Substitutions in a Minibinder Against a Burkholderiaceae Phage Protein

The target was a phage protein from Burkholderiaceae.

Target sequence: MLENLKALHEAIERDMRVKLPTIKRIEAYPRLGQKIETPLIAIELNEFEPGHDDGTGDVPLIARMQARVVFDPIDDGAELAVREVAARVAMVVHGNTWELPITPGKVVQVAEDPFRPQLDTYCVWLVEWTHEFGLGIELDDIPDGRAILWGVDPDTGPDSEGQYWDPGAEGGES

Starting binder sequence: DEEIEKLLKLLQSISNIFLKIRKKNSKDLSKIFLKGISEAFKIFGKLFPGEKLIIRIVPEEEAKKYQ

Co-folded model of the target and the binder:
Amino acid sequence: MLENLKALHEAIERDMRVKLPTIKRIEAYPRLGQKIETPLIAIELNEFEPGHDDGTGDVPLIARMQARVVFDPIDDGAELAVREVAARVAMVVHGNTWELPITPGKVVQVAEDPFRPQLDTYCVWLVEWTHEFGLGIELDDIPDGRAILWGVDPDTGPDSEGQYWDPGAEGGES
Amino acid sequence: DEEIEKLLKLLQSISNIFLKIRKKNSKDLSKIFLKGISEAFKIFGKLFPGEKLIIRIVPEEEAKKYQ
């Protein structure tokens, strides 16, 4: 059982900083100002999927993790560098449990990422991977200012951005 | 269809509980939220075999785009 999501994020940050020491910023949910200090690896938990029910009473979840590798295109060799670092991130996460009670990371995508307006002028590559785990009781340290959307994925996730919805509390409870 | 309406009401309830957790940081609400997700996944899986119900976590301002 994974105790909390904070432990997962912190373990990923620590291990990536050790294994990718030339990257200046490796952060979960970085605050992005007018000027982004690069190179950056931005980490987030993007989605939950149903996990395998093992009968333990824990809620079985598959977490889809994202790492965005960000380089300034003005830097010499940025296009090659962003791809090389993304490949290294994939190598770091693949098979990695971060010494937590979770399944080893499974890389599902390494590709250019055009979807973030705040990063529109940067070279951005996305590494996605999954972990499966049981959350026993709590969503400790849920990021402030977040909401959930619901989606139905018939087998592919990355190209389905417009298909998510918020059922909301429209018209009240009932 | 009654089963689909039951599912949609459950998803609305889960979404509302999530917003309450953020404001109150309640352990009891977190437990209800997680059990609600488990039930929603089970109901959806029976109604739509071969498809996956997905939960995406986004900033609130981004969520307004998906109303």

All structures and outcomes described here were computed predictions of the binding interface, not experimental measurements.

1. Per the model, p.Ser15Asp with p.Glu51Tyr probably lowered affinity relative to the starting design, which remained the current lead. Ser15, in the binder's first helix, had packed against target Ile148 and hydrogen-bonded to target Trp150. Aspartate lost that bond and placed a negative charge near target Asp166, a plausible source of repulsion. In a binder loop, Tyr51 kept the contact with target Val152 and added Pro154, but the two substitutions' effects could not be separated.

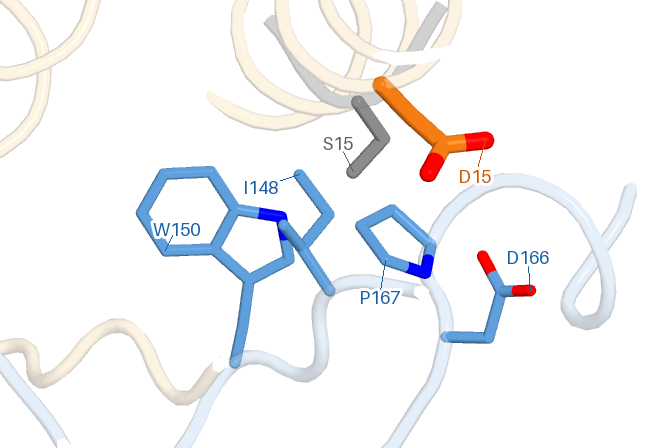
The p.Ser15Asp site with target Ile148, Trp150, Asp166 and Pro167, showing the old side chain in gray, the new in orange and target residues in blue. The close-ups each come from a single predicted structure, whose polar contacts are dashed; the discussion ignores those that don't recur across predictions.

2. According to the structural model, p.Lys27Arg with p.Tyr66Trp left binding essentially unaffected, and the variant was set aside. In the binder's second helix, Arg27 turned a packing contact with target Glu138 into a salt bridge. Near the binder's C-terminus, Trp66 still touched target Leu149 and Glu161, but gave up tyrosine's packing on Tyr164 and Trp165 and its hydrogen bond to the Glu161 backbone. Gain and loss may have cancelled, or neither may have mattered much.

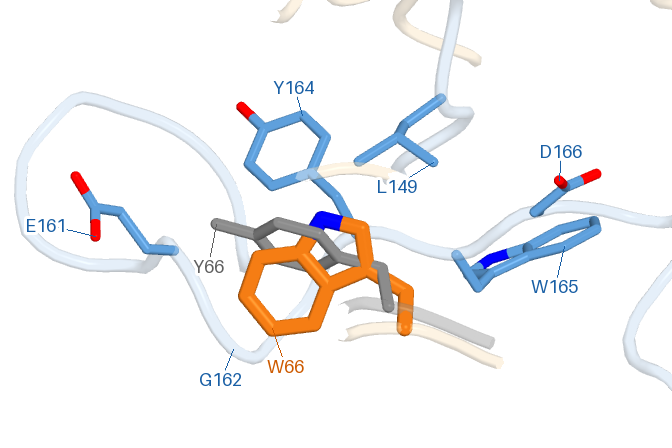
The p.Tyr66Trp site with target Leu149, Glu161, Tyr164 and Trp165.

3. The pair p.Leu34Ile and p.Ile55Val amounted to a neutral change in predicted binding and was not adopted. Ile34, in the binder's second helix, kept its contact with target Val59 and added Leu139. In the binder's strand, Val55 preserved the backbone hydrogen bond to target Phe48 and the packing on Ile148 and Trp150. Valine, like isoleucine, is β-branched and suits a strand, which may explain the tolerance.

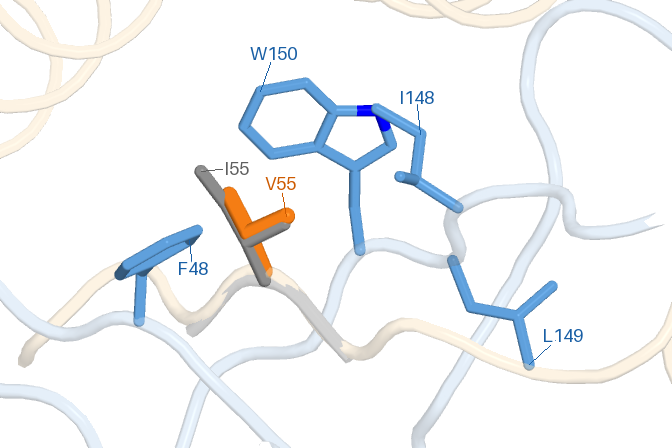
The p.Ile55Val site with target Phe48, Ile148, Leu149 and Trp150.

4. Per the model, p.Ser13Met with p.Phe18Leu probably reduced affinity, so the current lead stood. Both lay in the binder's first helix, where position 13 had no stable target contact with either side chain. Phe18 had spanned target Ile142, Arg146, Ala147 and Ile148, whereas leucine reached only Ile148. Poorer coverage of this patch was the likelier cause.

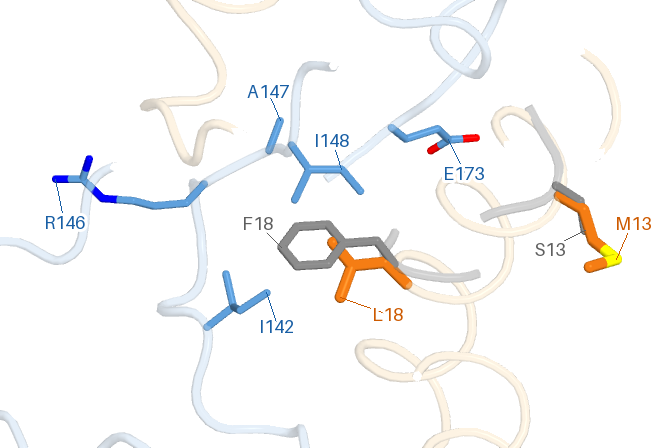
The p.Phe18Leu and p.Ser13Met sites with target Ile142, Arg146, Ala147, Ile148 and Glu173.

5. According to the structural model, p.Phe41Gln with p.Glu62Ala decreased binding, and the variant was rejected. It could not be placed reliably on the target, so its contacts were unknown. Phe41, in the binder's second helix, had rested on target Glu49 and Pro50, while Glu62, in the third helix, had no lasting contact. Polar glutamine may have been a poor replacement for a ring lying against proline.

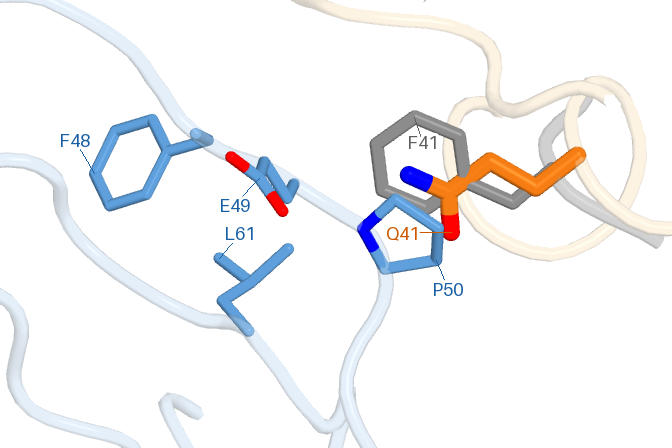
The p.Phe41Gln site with target Phe48, Glu49, Pro50 and Leu61.

6. The combination of p.Asn16Glu and p.Lys27Ala could be regarded as neutral for predicted binding and was not kept. Position 16, in the binder's first helix, engaged the target neither before nor after. Ala27 lost lysine's packing on target Glu138 and only grazed Ile137. Since variants bearing arginine and alanine had both matched the current lead, a positive charge here appeared dispensable.

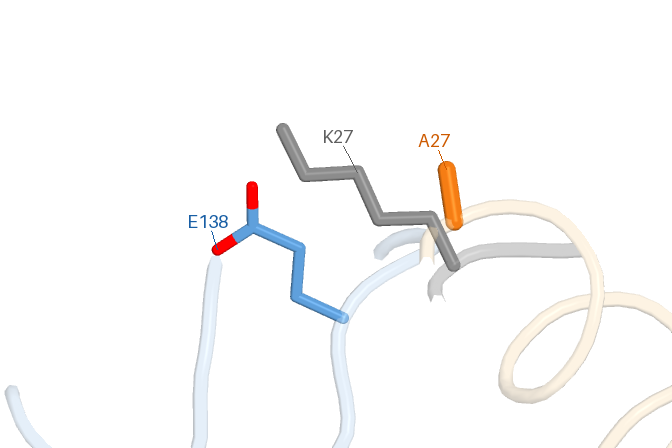
The p.Lys27Ala site with target Glu138.

7. Per the model, p.Ser15Ile with p.Gly50Lys probably weakened affinity, and neither was retained. The modelled complex was too uncertain to interpret. Isoleucine at binder position 15 was bulkier than serine and could not reproduce its hydrogen bond to target Trp150, the bond aspartate had also lost. Binder Gly50 had only brushed target Asp155, but replacing a loop glycine can strain the backbone, so either substitution could have been responsible.

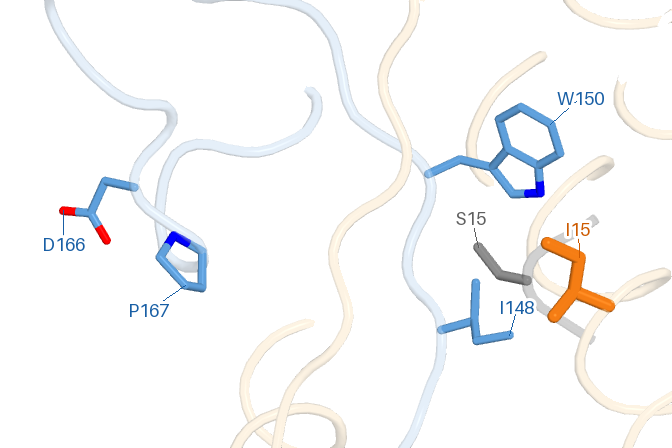
The p.Ser15Ile site with target Ile148, Trp150, Asp166 and Pro167.

8. According to the structural model, p.Leu11Pro with p.Tyr66Met diminished binding, leaving the current lead in place. No dependable binding arrangement emerged. Binder Leu11 had packed on target Trp150 and Pro167, and proline, which lacks an amide hydrogen, may have distorted the first helix there. Methionine removed the aromatic ring and hydroxyl of binder Tyr66, although the tryptophan variant had lost several of that residue's contacts without evident cost.

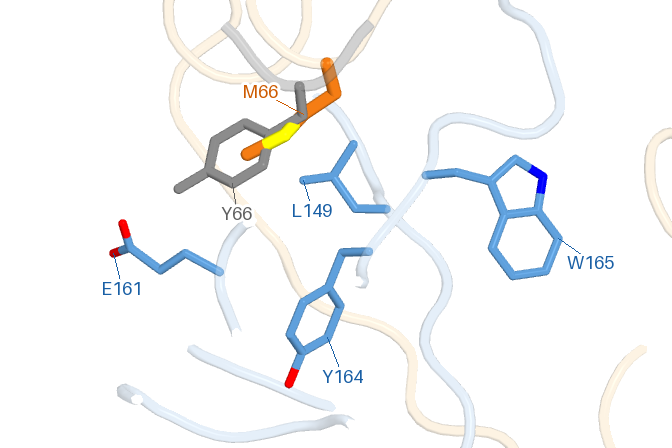
The p.Tyr66Met site with target Leu149, Glu161, Tyr164 and Trp165.

9. The pair p.Lys9His and p.Leu53His represented a large downgrade in predicted binding and was discarded. The model again failed to settle on a complex. Lys9, in the binder's first helix, had made no persistent target contact, but Leu53, in the binder's strand, had packed on target Trp150. A polar imidazole in this hydrophobic setting was the more plausible culprit.

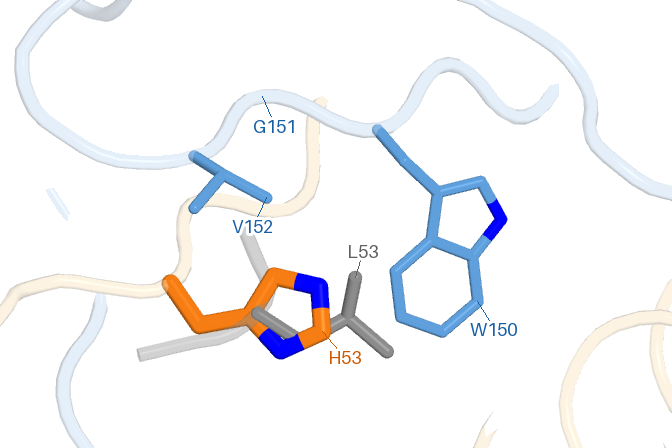
The p.Leu53His site with target Trp150, Gly151 and Val152.

10. Per the model, p.Arg22Val with p.Ile54Val probably did not alter affinity, and the starting design remained the current lead. In the binder's first helix, Val22 exchanged arginine's packing and hydrogen bond at target Arg146 for a hydrophobic contact with Ile142. In the binder's strand, Val54 kept its backbone hydrogen bond to target Gly151 and its packing on Glu47 and Glu49, and met Thr156 instead of Asp153 and Tyr164. Preserved strand pairing may have accounted for the tolerance.

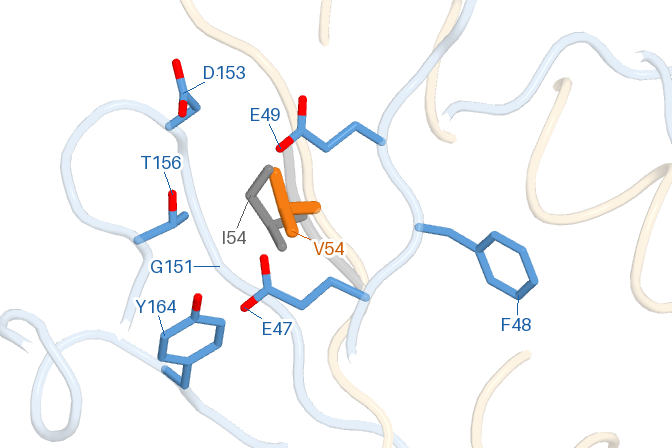
The p.Ile54Val site with target Glu47, Glu49, Gly151, Asp153, Thr156 and Tyr164.

11. According to the structural model, p.Gly45Gln with p.Tyr66Arg increased binding, and this variant became the current lead. Binder Arg66 retained the packing on target Leu149 and the hydrogen bond to the Glu161 backbone but lost Tyr164 and Trp165. Binder position 45 had no stable target contact in either form, so the contacts did not explain the gain. Glutamine may have steadied the second helix better than glycine, or arginine's charge may have suited this acidic part of the target.

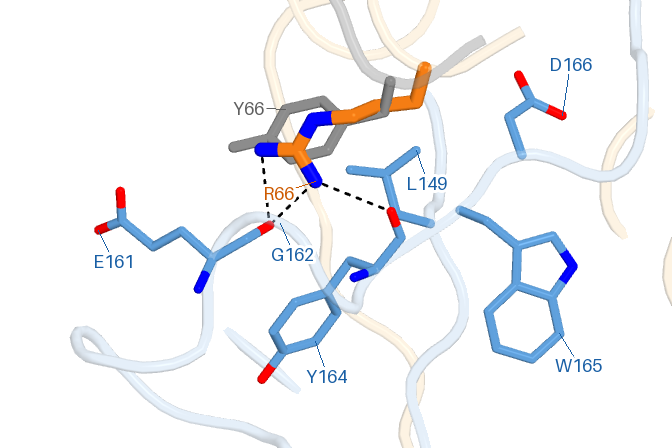
The p.Tyr66Arg site with target Leu149, Glu161, Tyr164, Trp165 and Asp166.

12. The combination of p.Phe33Leu and p.Arg56Phe amounted to a severe downgrade in predicted binding from the current lead and was rejected. Its placement on the target was unreliable. Arg56, in the binder's strand, had formed a salt bridge with target Glu47 and a hydrogen bond with Tyr164, neither possible for a phenylalanine side chain. Phe33, in the binder's second helix, had packed on target Leu139, and its smaller replacement may have added to the damage.

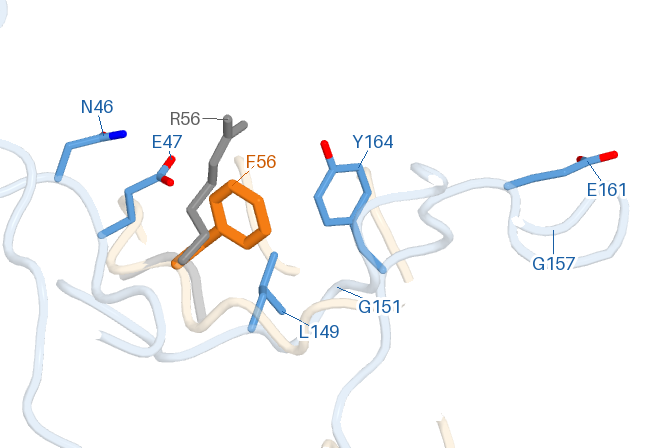
The p.Arg56Phe site with target Glu47, Leu149, Glu161 and Tyr164.

13. Per the model, p.Phe41Ala with p.Lys42Leu probably lowered affinity, and the variant was dropped. In the current lead, binder Phe41 had covered target Glu49, Pro50 and Leu61, whereas alanine reached only Pro50. Binder position 42 lost merely a glancing contact with target Asp53. Together with the glutamine variant, this suggested that position 41 needed a large nonpolar side chain.

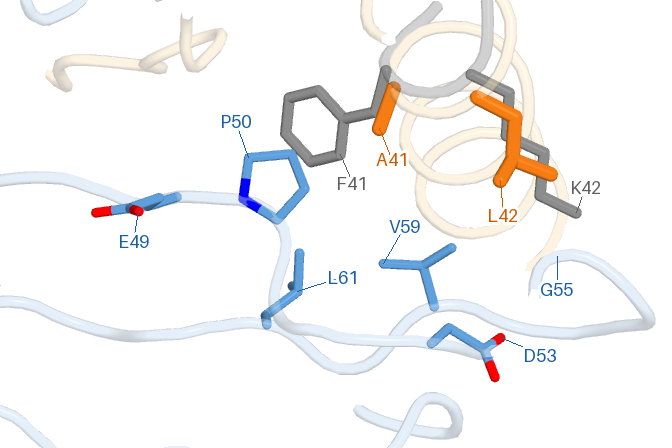
The p.Phe41Ala and p.Lys42Leu sites with target Glu49, Pro50, Asp53 and Leu61.

14. According to the structural model, p.Leu8Met with p.Arg22Val strengthened binding, and both entered the current lead. In the binder's first helix, Leu8 had scarcely reached target Pro167, while Met8 packed on Trp165. Val22 packed on target Ile142 and Asp144, withdrawing a positive charge from beside Arg146. Binder Asn25 and Ser30 also gained hydrogen bonds to the target Leu139 backbone. Those bonds had accompanied Val22 in variant 10 without benefit, so methionine or the altered background may have made the difference.

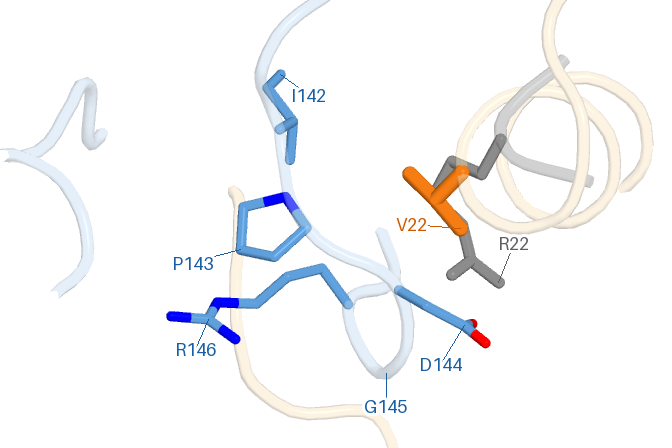
The p.Arg22Val site with target Ile142, Asp144, Gly145 and Arg146.

15. The pair p.Asn25His and p.Lys52Arg counted as a downgrade in predicted binding and was not carried forward. In a binder loop, His25 replaced the hydrogen bond to the target Leu139 backbone with packing on Asp140. In the binder's strand, Arg52 kept its salt bridge to target Glu49 and added another to Asp153, along with packing on Pro50. The lost hydrogen bond may have outweighed these gains, since exposed salt bridges often contribute little.

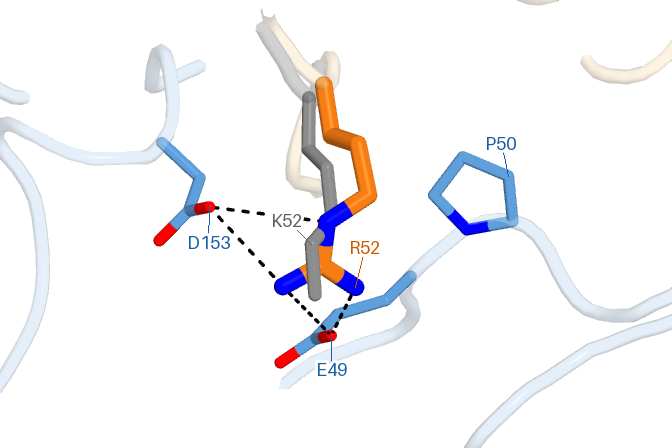
The p.Lys52Arg site with target Glu49, Pro50 and Asp153.

16. Per the model, p.Phe33Met with p.Pro59Ala probably reduced affinity, so the current lead was unchanged. Binder Met33 still packed on target Leu139, and binder Ala59, like proline, only skimmed target Gly145 and Arg146. These contacts offered no explanation, although binder Asn25 lost its hydrogen bond to target Leu139 and binder Ile37 its packing on target Val59. Replacing rigid side chains with more permissive ones may have loosened the binder.

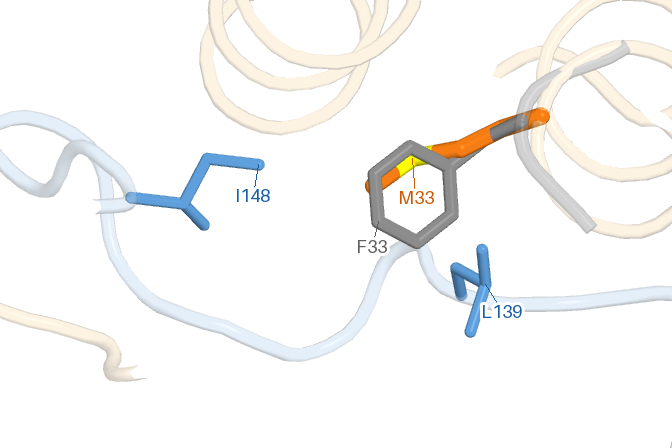
The p.Phe33Met site with target Leu139 and Ile148.

17. According to the structural model, p.Ile54Val with p.Ile55Val increased binding, and the variant became the current lead. The binder's strand kept its backbone hydrogen bonds to target Gly151 and Phe48. Val54 traded packing on target Glu47 and Asp153 for Thr156. Val55 no longer packed on target Phe48, while binder Phe33 gained contacts with target Phe48 and Ile148, suggesting that a slimmer strand let the second helix settle closer. Each valine had earlier appeared in a neutral variant, so the gain may have depended on their pairing or on the intervening substitutions.

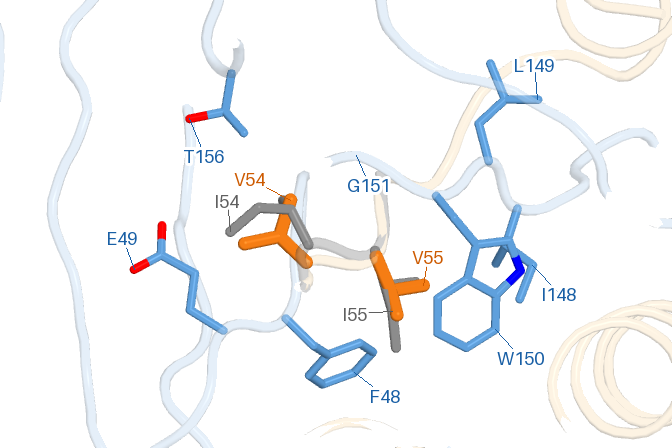
The p.Ile54Val and p.Ile55Val sites with target Phe48, Glu49, Ile148, Trp150, Gly151 and Thr156.

Variant 17 was the best design overall, carrying p.Leu8Met, p.Arg22Val, p.Gly45Gln, p.Ile54Val, p.Ile55Val and p.Tyr66Arg. Its interface was modelled with confidence, and its predicted binding was far better than that of the starting design.

Final binder sequence: DEEIEKLMKLLQSISNIFLKIVKKNSKDLSKIFLKGISEAFKIFQKLFPGEKLVVRIVPEEEAKKRQ

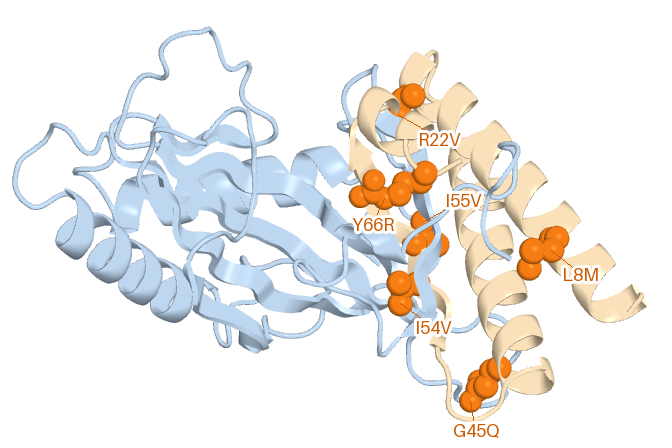
The whole final complex, with the target in pale blue, the binder in pale orange and side chains that differ from the start as orange spheres.

For this target, the predictions favored a binder strand, residues 52 to 58, whose backbone paired with target Asn46 and Phe48 on one side and with Ala147, Leu149, Gly151 and Asp153 on the other. Its preferred side chains were hydrophobic Leu53 against target Trp150, compact valines at 54 and 55, and Arg56 to engage target Glu47 and Tyr164.

Around that strand, the predictions favored nonpolar packing from binder Leu11 on target Trp150, Phe18 on target Ile142 and Ile148, Phe33 on target Leu139, and Phe41 on target Pro50 and Leu61. Small hydrogen-bonding residues suited binder positions 15 and 25. Met8, Val22, Gln45 and Arg66 belonged to improved variants, whereas binder position 27 tolerated quite different side chains.

Because every substitution was made with a partner, the cautions remained inferences. The predictions argued against shrinking the binder's interface phenylalanines, placing polar residues at 41 or 53, introducing acid or bulk at 15, putting proline at 11, and removing the charge at 56. Added salt bridges did not by themselves signal better predicted binding.